Fitting a nanobody to a response regulatory domain

This site asks a binder to cover nonpolar side chains while also satisfying the acids, amides and backbone groups beside them, which are costly to bury without a partner. It is formed by helices and loops of a response regulatory domain-containing protein from Verrucomicrobiota, and the binder is a nanobody (VHH). All structures and outcomes here are model predictions, untested by experiment.

Target sequence: MAEETPSRSHPLALKAVLVVDDDKQLTSALQWILRDENYLVDVAFDGEEALLKVKIHEYDAVICDVMMPRLRGDEFYVQAKKLRPSLANRFIFITGFAADSNIREFLSARRLKHLIKPFPIQELIGCVKELIETKE

Starting nanobody: QVQLVESGGGLVQPGGSLRLSCAASGFTLSSYAVNWYRQVPGQGLEWVTSIRIDGSTSYADSVKGRFTVSRDNPKSTVSLQMNSLKPEDTGVYYCMAFGPSPSDGLHWGQGTQVTVSS

Backbone model:
Amino acid sequence: MAEETPSRSHPLALKAVLVVDDDKQLTSALQWILRDENYLVDVAFDGEEALLKVKIHEYDAVICDVMMPRLRGDEFYVQAKKLRPSLANRFIFITGFAADSNIREFLSARRLKHLIKPFPIQELIGCVKELIETKE
Amino acid sequence: QVQLVESGGGLVQPGGSLRLSCAASGFTLSSYAVNWYRQVPGQGLEWVTSIRIDGSTSYADSVKGRFTVSRDNPKSTVSLQMNSLKPEDTGVYYCMAFGPSPSDGLHWGQGTQVTVSS
């Protein structure tokens, strides 16, 4: 009968995660770790690239740095939400420890999930699993 | 338990040099790629350099030619030689080990302060 809800498409389909960060070393590490958790993982190195990917693909979670060149993560969030309202609660932000007060206000005003760099990797994995595996 | 510890930070004049060290306990760094990051006041966390398992290296443009990363696998350490230091190099320097076990494959150190000022 009713069971734990599988992926949005097929029982064998993997959940998809988009990692948005201009840090190539961190994104490579996250991609490898999340793929080992059986996620499909795409990477974008700025918000413009990320927005193009969101237009084309559905993602079950987005891990996004706030501070990036060209299109910042906070600006990307606003535009991605307009394109795909279902993403509004599927973001996990990551940001440097010296967080700007505007960044803190952006995150708190919207009650967005976030981690401060450097962060324990198990906290990020836990956040992704909770976000993806929680029914709405 | 698994731990990374940075050392070698301090106060240095512009043009000077410092050597940072990243040491692992509870695991062997030879199986890990090691990255250096720095947190510059007002700019968040910035990638500085990487050394991979095979010894190949990469550097951020802002430090190329001035910084050299190396590893000593028998001692389970990675070092960052910083030459020709500038005031904009001031920050907290972190090492991060990224390695073979997916569940515990990414570890950060506690950070070491580098201050470049006259």

Numbering is sequential along each chain and follows no antibody scheme. At the start, the nanobody's CDR3 loop lies against target Ala29, Trp32, Ile33, Asp36 and Ile121, while its framework meets target Asp23, Gln25, Leu26 and Lys117 through Phe119. Each trial is built on and compared with the reference, the best design so far.

1. Binder asparagine 35, in CDR1, goes to threonine. The asparagine only grazes target Gln25. The variant underperforms the starting reference in silico. It has no reliable bound pose, and so faint an original contact does not explain the loss.

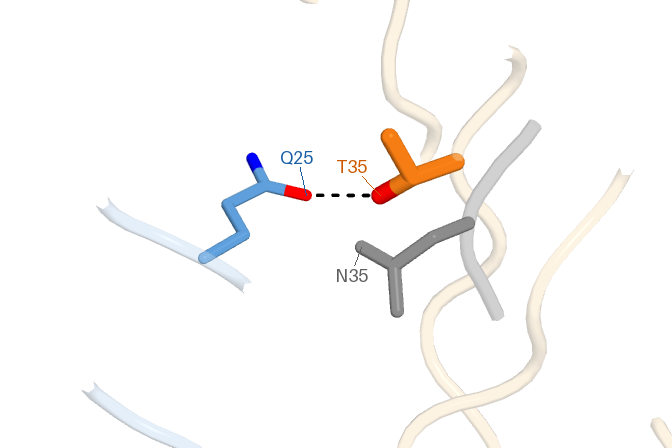
Asparagine 35 to threonine near target Gln25, with the old side chain gray, the new one orange and the target blue. These views use one predicted model apiece and draw its polar contacts as dashes; only those that persist from model to model count as bonds in the text.

2. In CDR3, proline 102 to leucine replaces a ring resting on target Asp36. This edit is predicted to be harmful. The nanobody can no longer be placed with confidence, perhaps because proline's restricted backbone helps shape the loop.

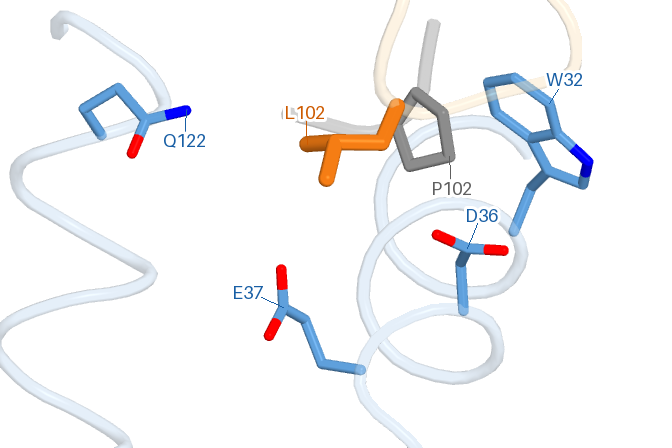
Proline 102 to leucine, overlaid on the reference pose, with target Trp32, Asp36 and Glu37.

3. Serine 50 to arginine, in CDR2, comes with serine 103 to phenylalanine, in CDR3. Ser50 hydrogen-bonds to target Gln25, while Ser103 has no consistent partner. The pair is inferior by the score, and its pose is uncertain. Losing a small hydrogen-bonding group could matter, but either edit might be responsible.

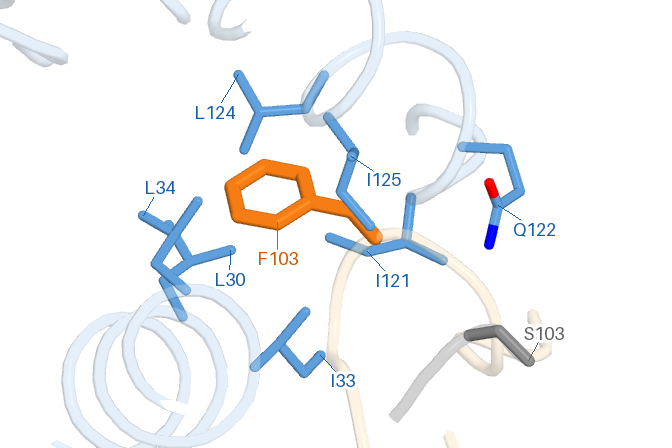
Serine 103 to phenylalanine, overlaid on the reference pose, with target Ile33, Ile121 and Gln122.

4. Phenylalanine 98 to lysine changes a CDR3 residue that lies against target Ala29 and Trp32. The modelled interaction gets weaker, and no dependable pose emerges. A charged amine is probably a poor match for this nonpolar patch, which offers nothing to replace the water around it.

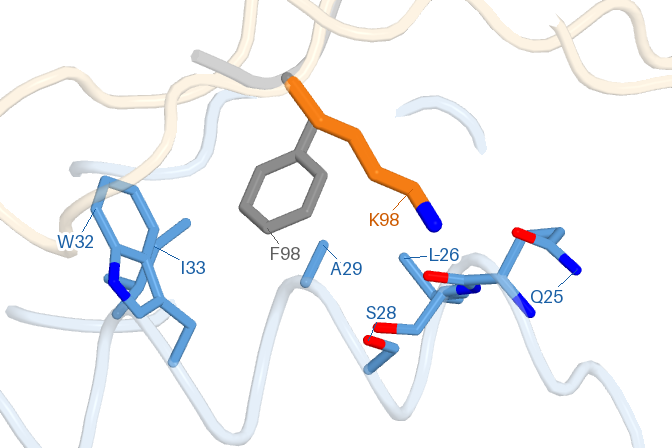
Phenylalanine 98 to lysine, overlaid on the reference pose, with target Ala29, Trp32 and Ile33.

5. Binder proline 102, which contacts target Asp36, goes to threonine. By the score, the variant is inferior, and its placement is unresolved. A hydroxyl could in principle bond to the aspartate, but that possibility apparently does not compensate for losing the ring.

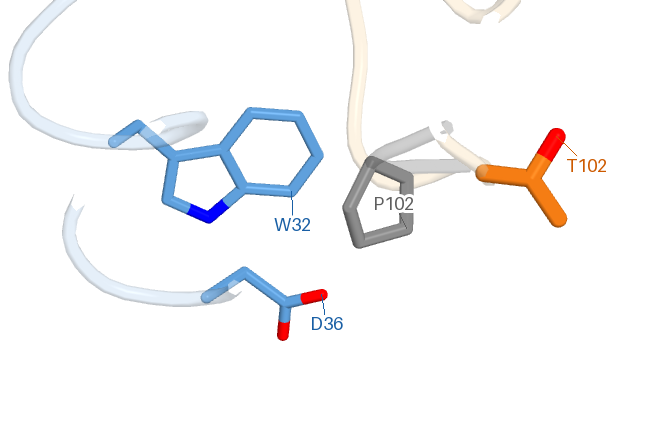
Proline 102 to threonine, overlaid on the reference pose, with target Trp32 and Asp36.

6. Leucine 106 to glutamine alters the CDR3 side chain that sits against target Ile33 and Ile121. It underperforms in silico, with no trustworthy pose. The likely reason is that isoleucine side chains offer an amide no hydrogen bonds.

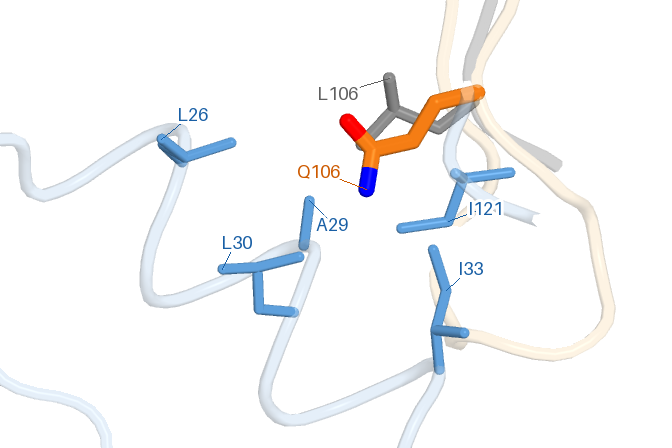
Leucine 106 to glutamine, overlaid on the reference pose, with target Leu26, Leu30, Ile33 and Ile121.

7. Proline 102 to alanine trims the binder residue touching target Asp36. The edit is predicted to be harmful and leaves the binding geometry uncertain. Since small, polar and larger nonpolar replacements all lose, proline's own shape probably matters.

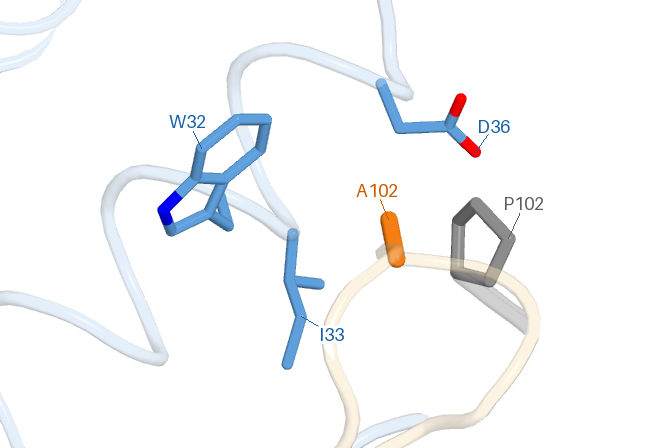
Proline 102 to alanine, with target Trp32, Ile33 and Asp36.

8. Binder serine 50, a hydrogen-bond partner of target Gln25, goes to lysine. The modelled interaction weakens, and no clear pose remains. As may be true of arginine, a long cation seems ill suited to a place where a short hydroxyl reaches the target.

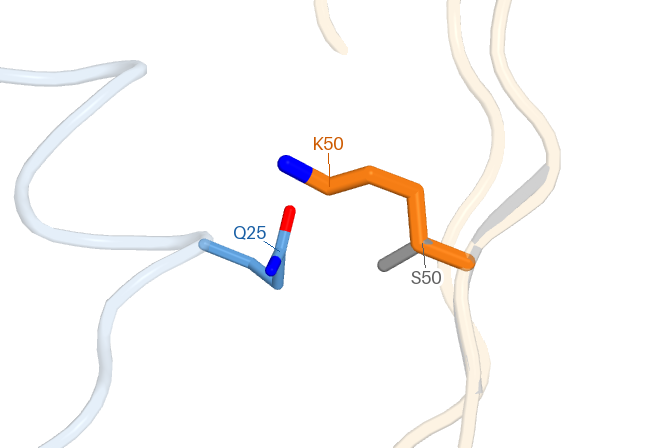
Serine 50 to lysine, overlaid on the reference pose, with target Gln25.

9. Glycine 99 to methionine and leucine 106 to glutamate are made together in CDR3. Gly99 brushes target Trp32, and Leu106 contacts target Ile33 and Ile121. The combination underperforms in silico and cannot be positioned reliably. A carboxylate among isoleucines is a plausible cause, though replacing glycine could also strain the loop.

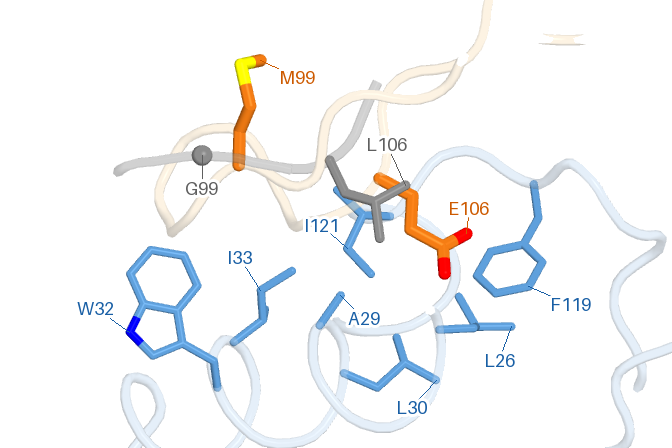
Glycine 99 to methionine and leucine 106 to glutamate, overlaid on the reference pose, with target Trp32, Ile33 and Ile121.

10. Serine 103 to leucine changes a binder position with no lasting target contact. The result is inferior by the score, with an uncertain pose. No lost contact explains this, although a purely nonpolar side chain may find nothing suitable to cover here.

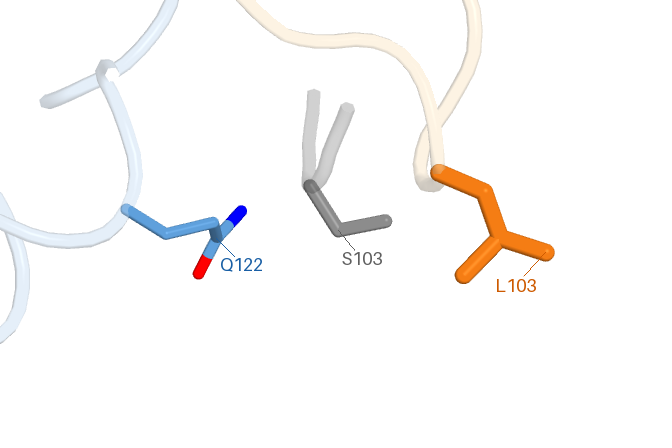
Serine 103 to leucine, overlaid on the reference pose, with target Gln122.

11. Proline 100 to arginine is paired with serine 101 to aspartate. Both original CDR3 residues only skim target Trp32. Together the edits are predicted to be harmful, and no convincing complex forms. An altered loop shape is possible, but their effects cannot be separated.

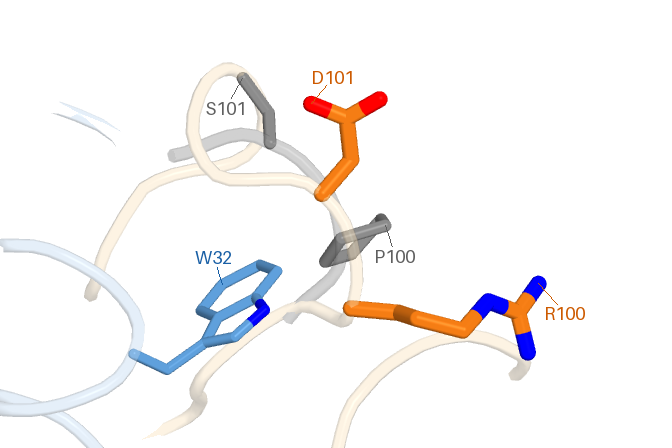
Proline 100 to arginine and serine 101 to aspartate, overlaid on the reference pose, with target Trp32.

12. Aspartate 104 to asparagine neutralizes a CDR3 residue that has no regular partner on the target. The modelled interaction gets weaker. The variant's placement is uncertain, and the contacts offer no explanation.

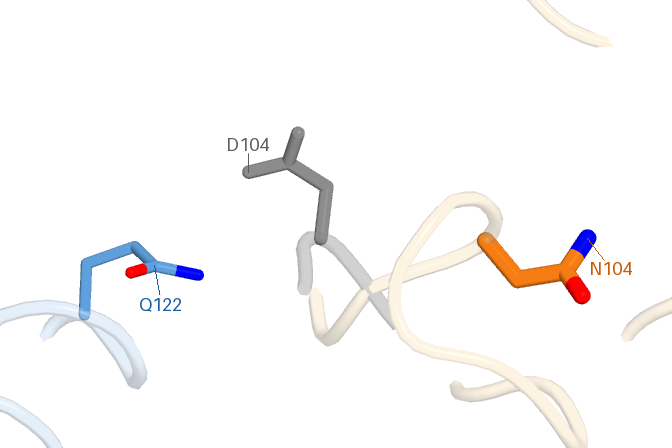
Aspartate 104 to asparagine, overlaid on the reference pose, with target Gln122.

13. Binder serine 103, which makes no persistent contact, goes to lysine. This variant outperforms the starting design in silico and becomes the reference. Lys103 just reaches target Asp36. Attraction between opposite charges would explain why lysine helps where leucine does not, although the contact is marginal at this stage.

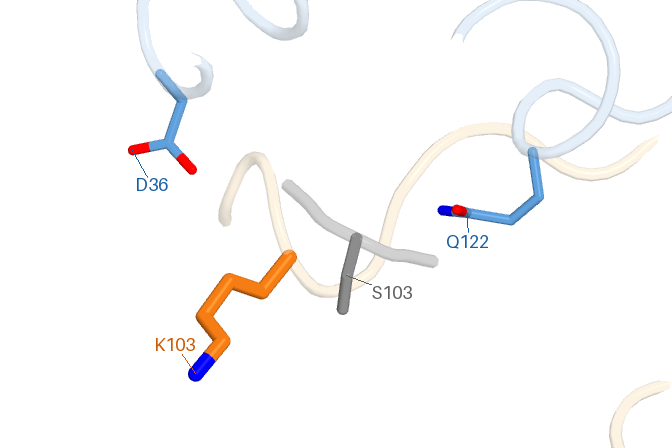
Serine 103 to lysine, with target Asp36 and Gln122.

14. With Lys103 carried forward, binder alanine 33 in CDR1 goes to isoleucine. The alanine has no stable contact with the target. The variant is inferior by the score. The isoleucine gains no such contact either, so the interface does not account for the result.

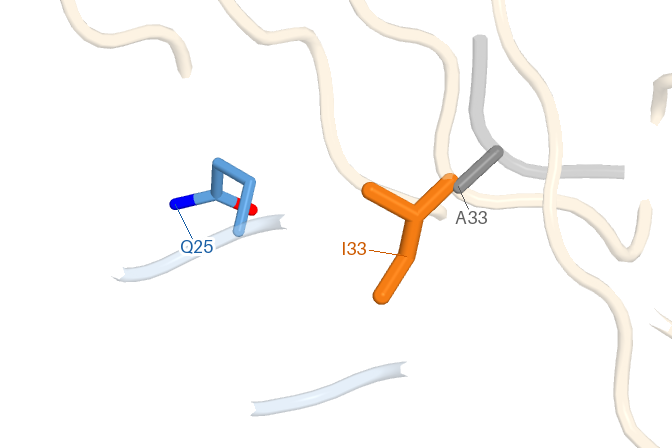
Binder alanine 33 to isoleucine, with target Gln25.

15. Proline 102 to phenylalanine replaces a binder residue that now rests on both target Trp32 and Asp36. The modelled interaction gets much weaker, with no credible pose. Lost backbone restraint again seems likely, perhaps compounded by the bulk of the aromatic ring.

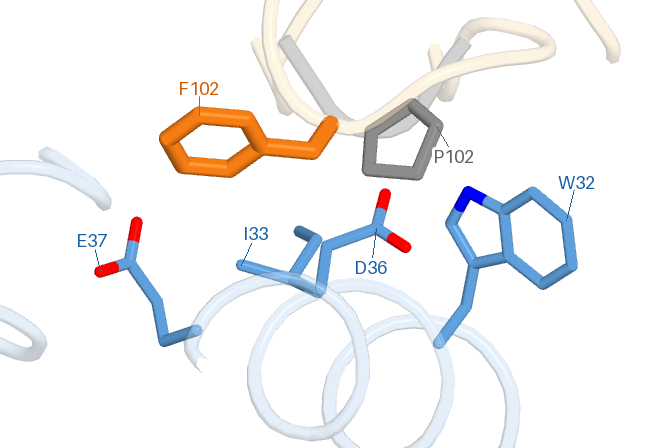
Proline 102 to phenylalanine, with target Trp32, Ile33, Asp36 and Glu37.

16. Binder phenylalanine 98 goes to leucine. In the reference, its ring contacts target Ala29, Trp32 and Ile33. The edit is predicted to be helpful and joins Lys103 in the reference. Leu98 keeps target Ala29 and Trp32 but gives up Ile33. Unlike lysine, it preserves the nonpolar character, and its smaller size may fit the helix more comfortably.

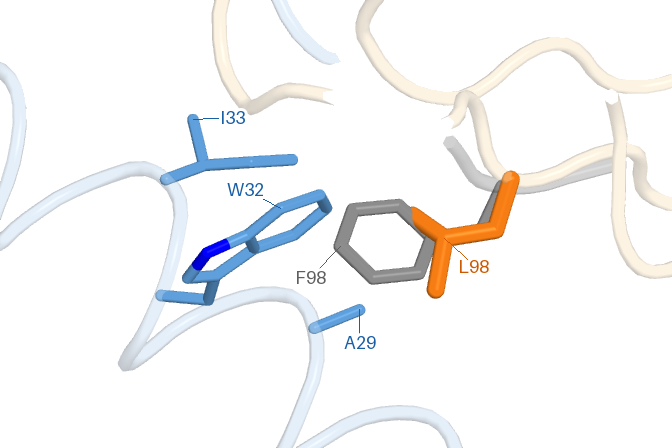
Phenylalanine 98 to leucine, with target Ala29, Trp32 and Ile33.

17. Asparagine 35 to leucine accompanies leucine 106 to phenylalanine. In the reference, binder Asn35 grazes target Gln25 and binder Leu106 lies against target Ile33. The pair is superior by the score, and both edits are kept. Leu35 settles against target Gln25, while Phe106 spans target Leu26, Leu30, Ile33 and Ile121. Fuller coverage of that hydrophobic patch is a plausible reason, but neither edit can be credited alone.

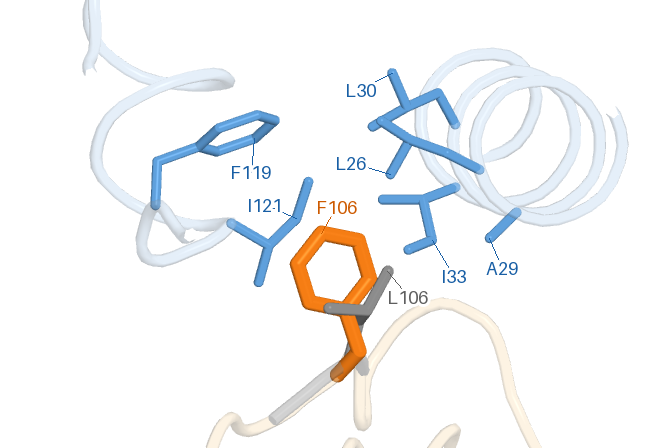
Leucine 106 to phenylalanine, with target Leu26, Leu30, Ile33 and Ile121.

18. Binder leucine 35, resting against target Gln25, goes to methionine. The variant underperforms in silico, so leucine stays. Met35 makes only glancing contact with Gln25, suggesting that a flexible, unbranched chain fills this space less well.

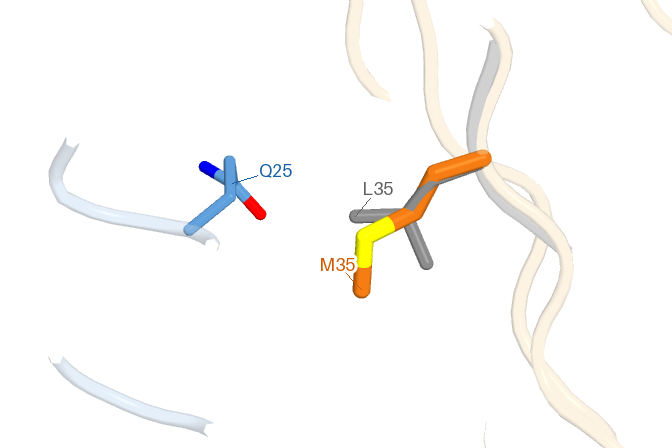
Leucine 35 to methionine, with target Gln25.

The best design overall comes from trial 17 and far outperforms the start in silico. It carries asparagine 35 to leucine, phenylalanine 98 to leucine, serine 103 to lysine and leucine 106 to phenylalanine. Its interface is confidently predicted, and binder Lys103 now forms a salt bridge with target Asp36.

Final nanobody: QVQLVESGGGLVQPGGSLRLSCAASGFTLSSYAVLWYRQVPGQGLEWVTSIRIDGSTSYADSVKGRFTVSRDNPKSTVSLQMNSLKPEDTGVYYCMALGPSPKDGFHWGQGTQVTVSS

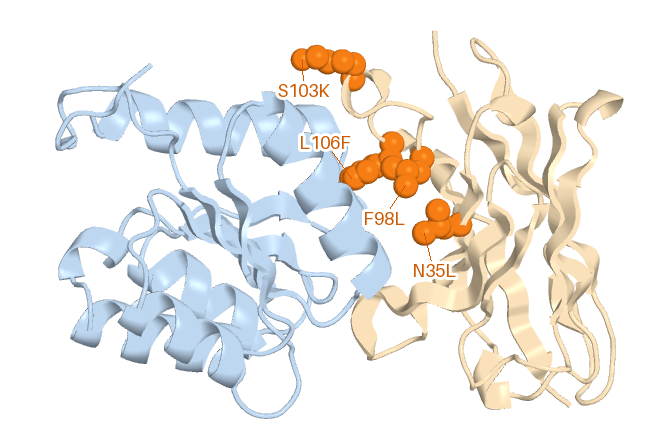
The final complex, with the target pale blue, the binder pale orange and side chains that differ from the start as orange spheres.

Against this target, the predictions favor a nonpolar CDR3 surface with a complementary charge beside it. That means binder Phe106 on target Leu26, Leu30, Ile33 and Ile121, binder Leu98 on target Ala29 and Trp32, binder Pro102 against target Trp32 and Asp36, and binder Lys103 paired with that aspartate. In CDR1, leucine 35 is preferred to methionine beside target Gln25.

The modelled interface also uses framework residues that no trial varies. Binder Tyr37 hydrogen-bonds to target Asp23, and binder Gln39 and Trp108 to the backbones of target Gly96 and Phe119, respectively. Binder Trp47 covers target Gln25, while binder Leu45, Tyr94 and Trp108 gather around target Pro118.

In the binder, the predictions argue against replacing Pro102, putting polar or charged groups at 98 or 106, placing a long cation at 50, or adding purely hydrophobic bulk at 103. They also favor leaving binder Ala33 and Asp104 in place, since even a residue without a lasting contact may not be free to change.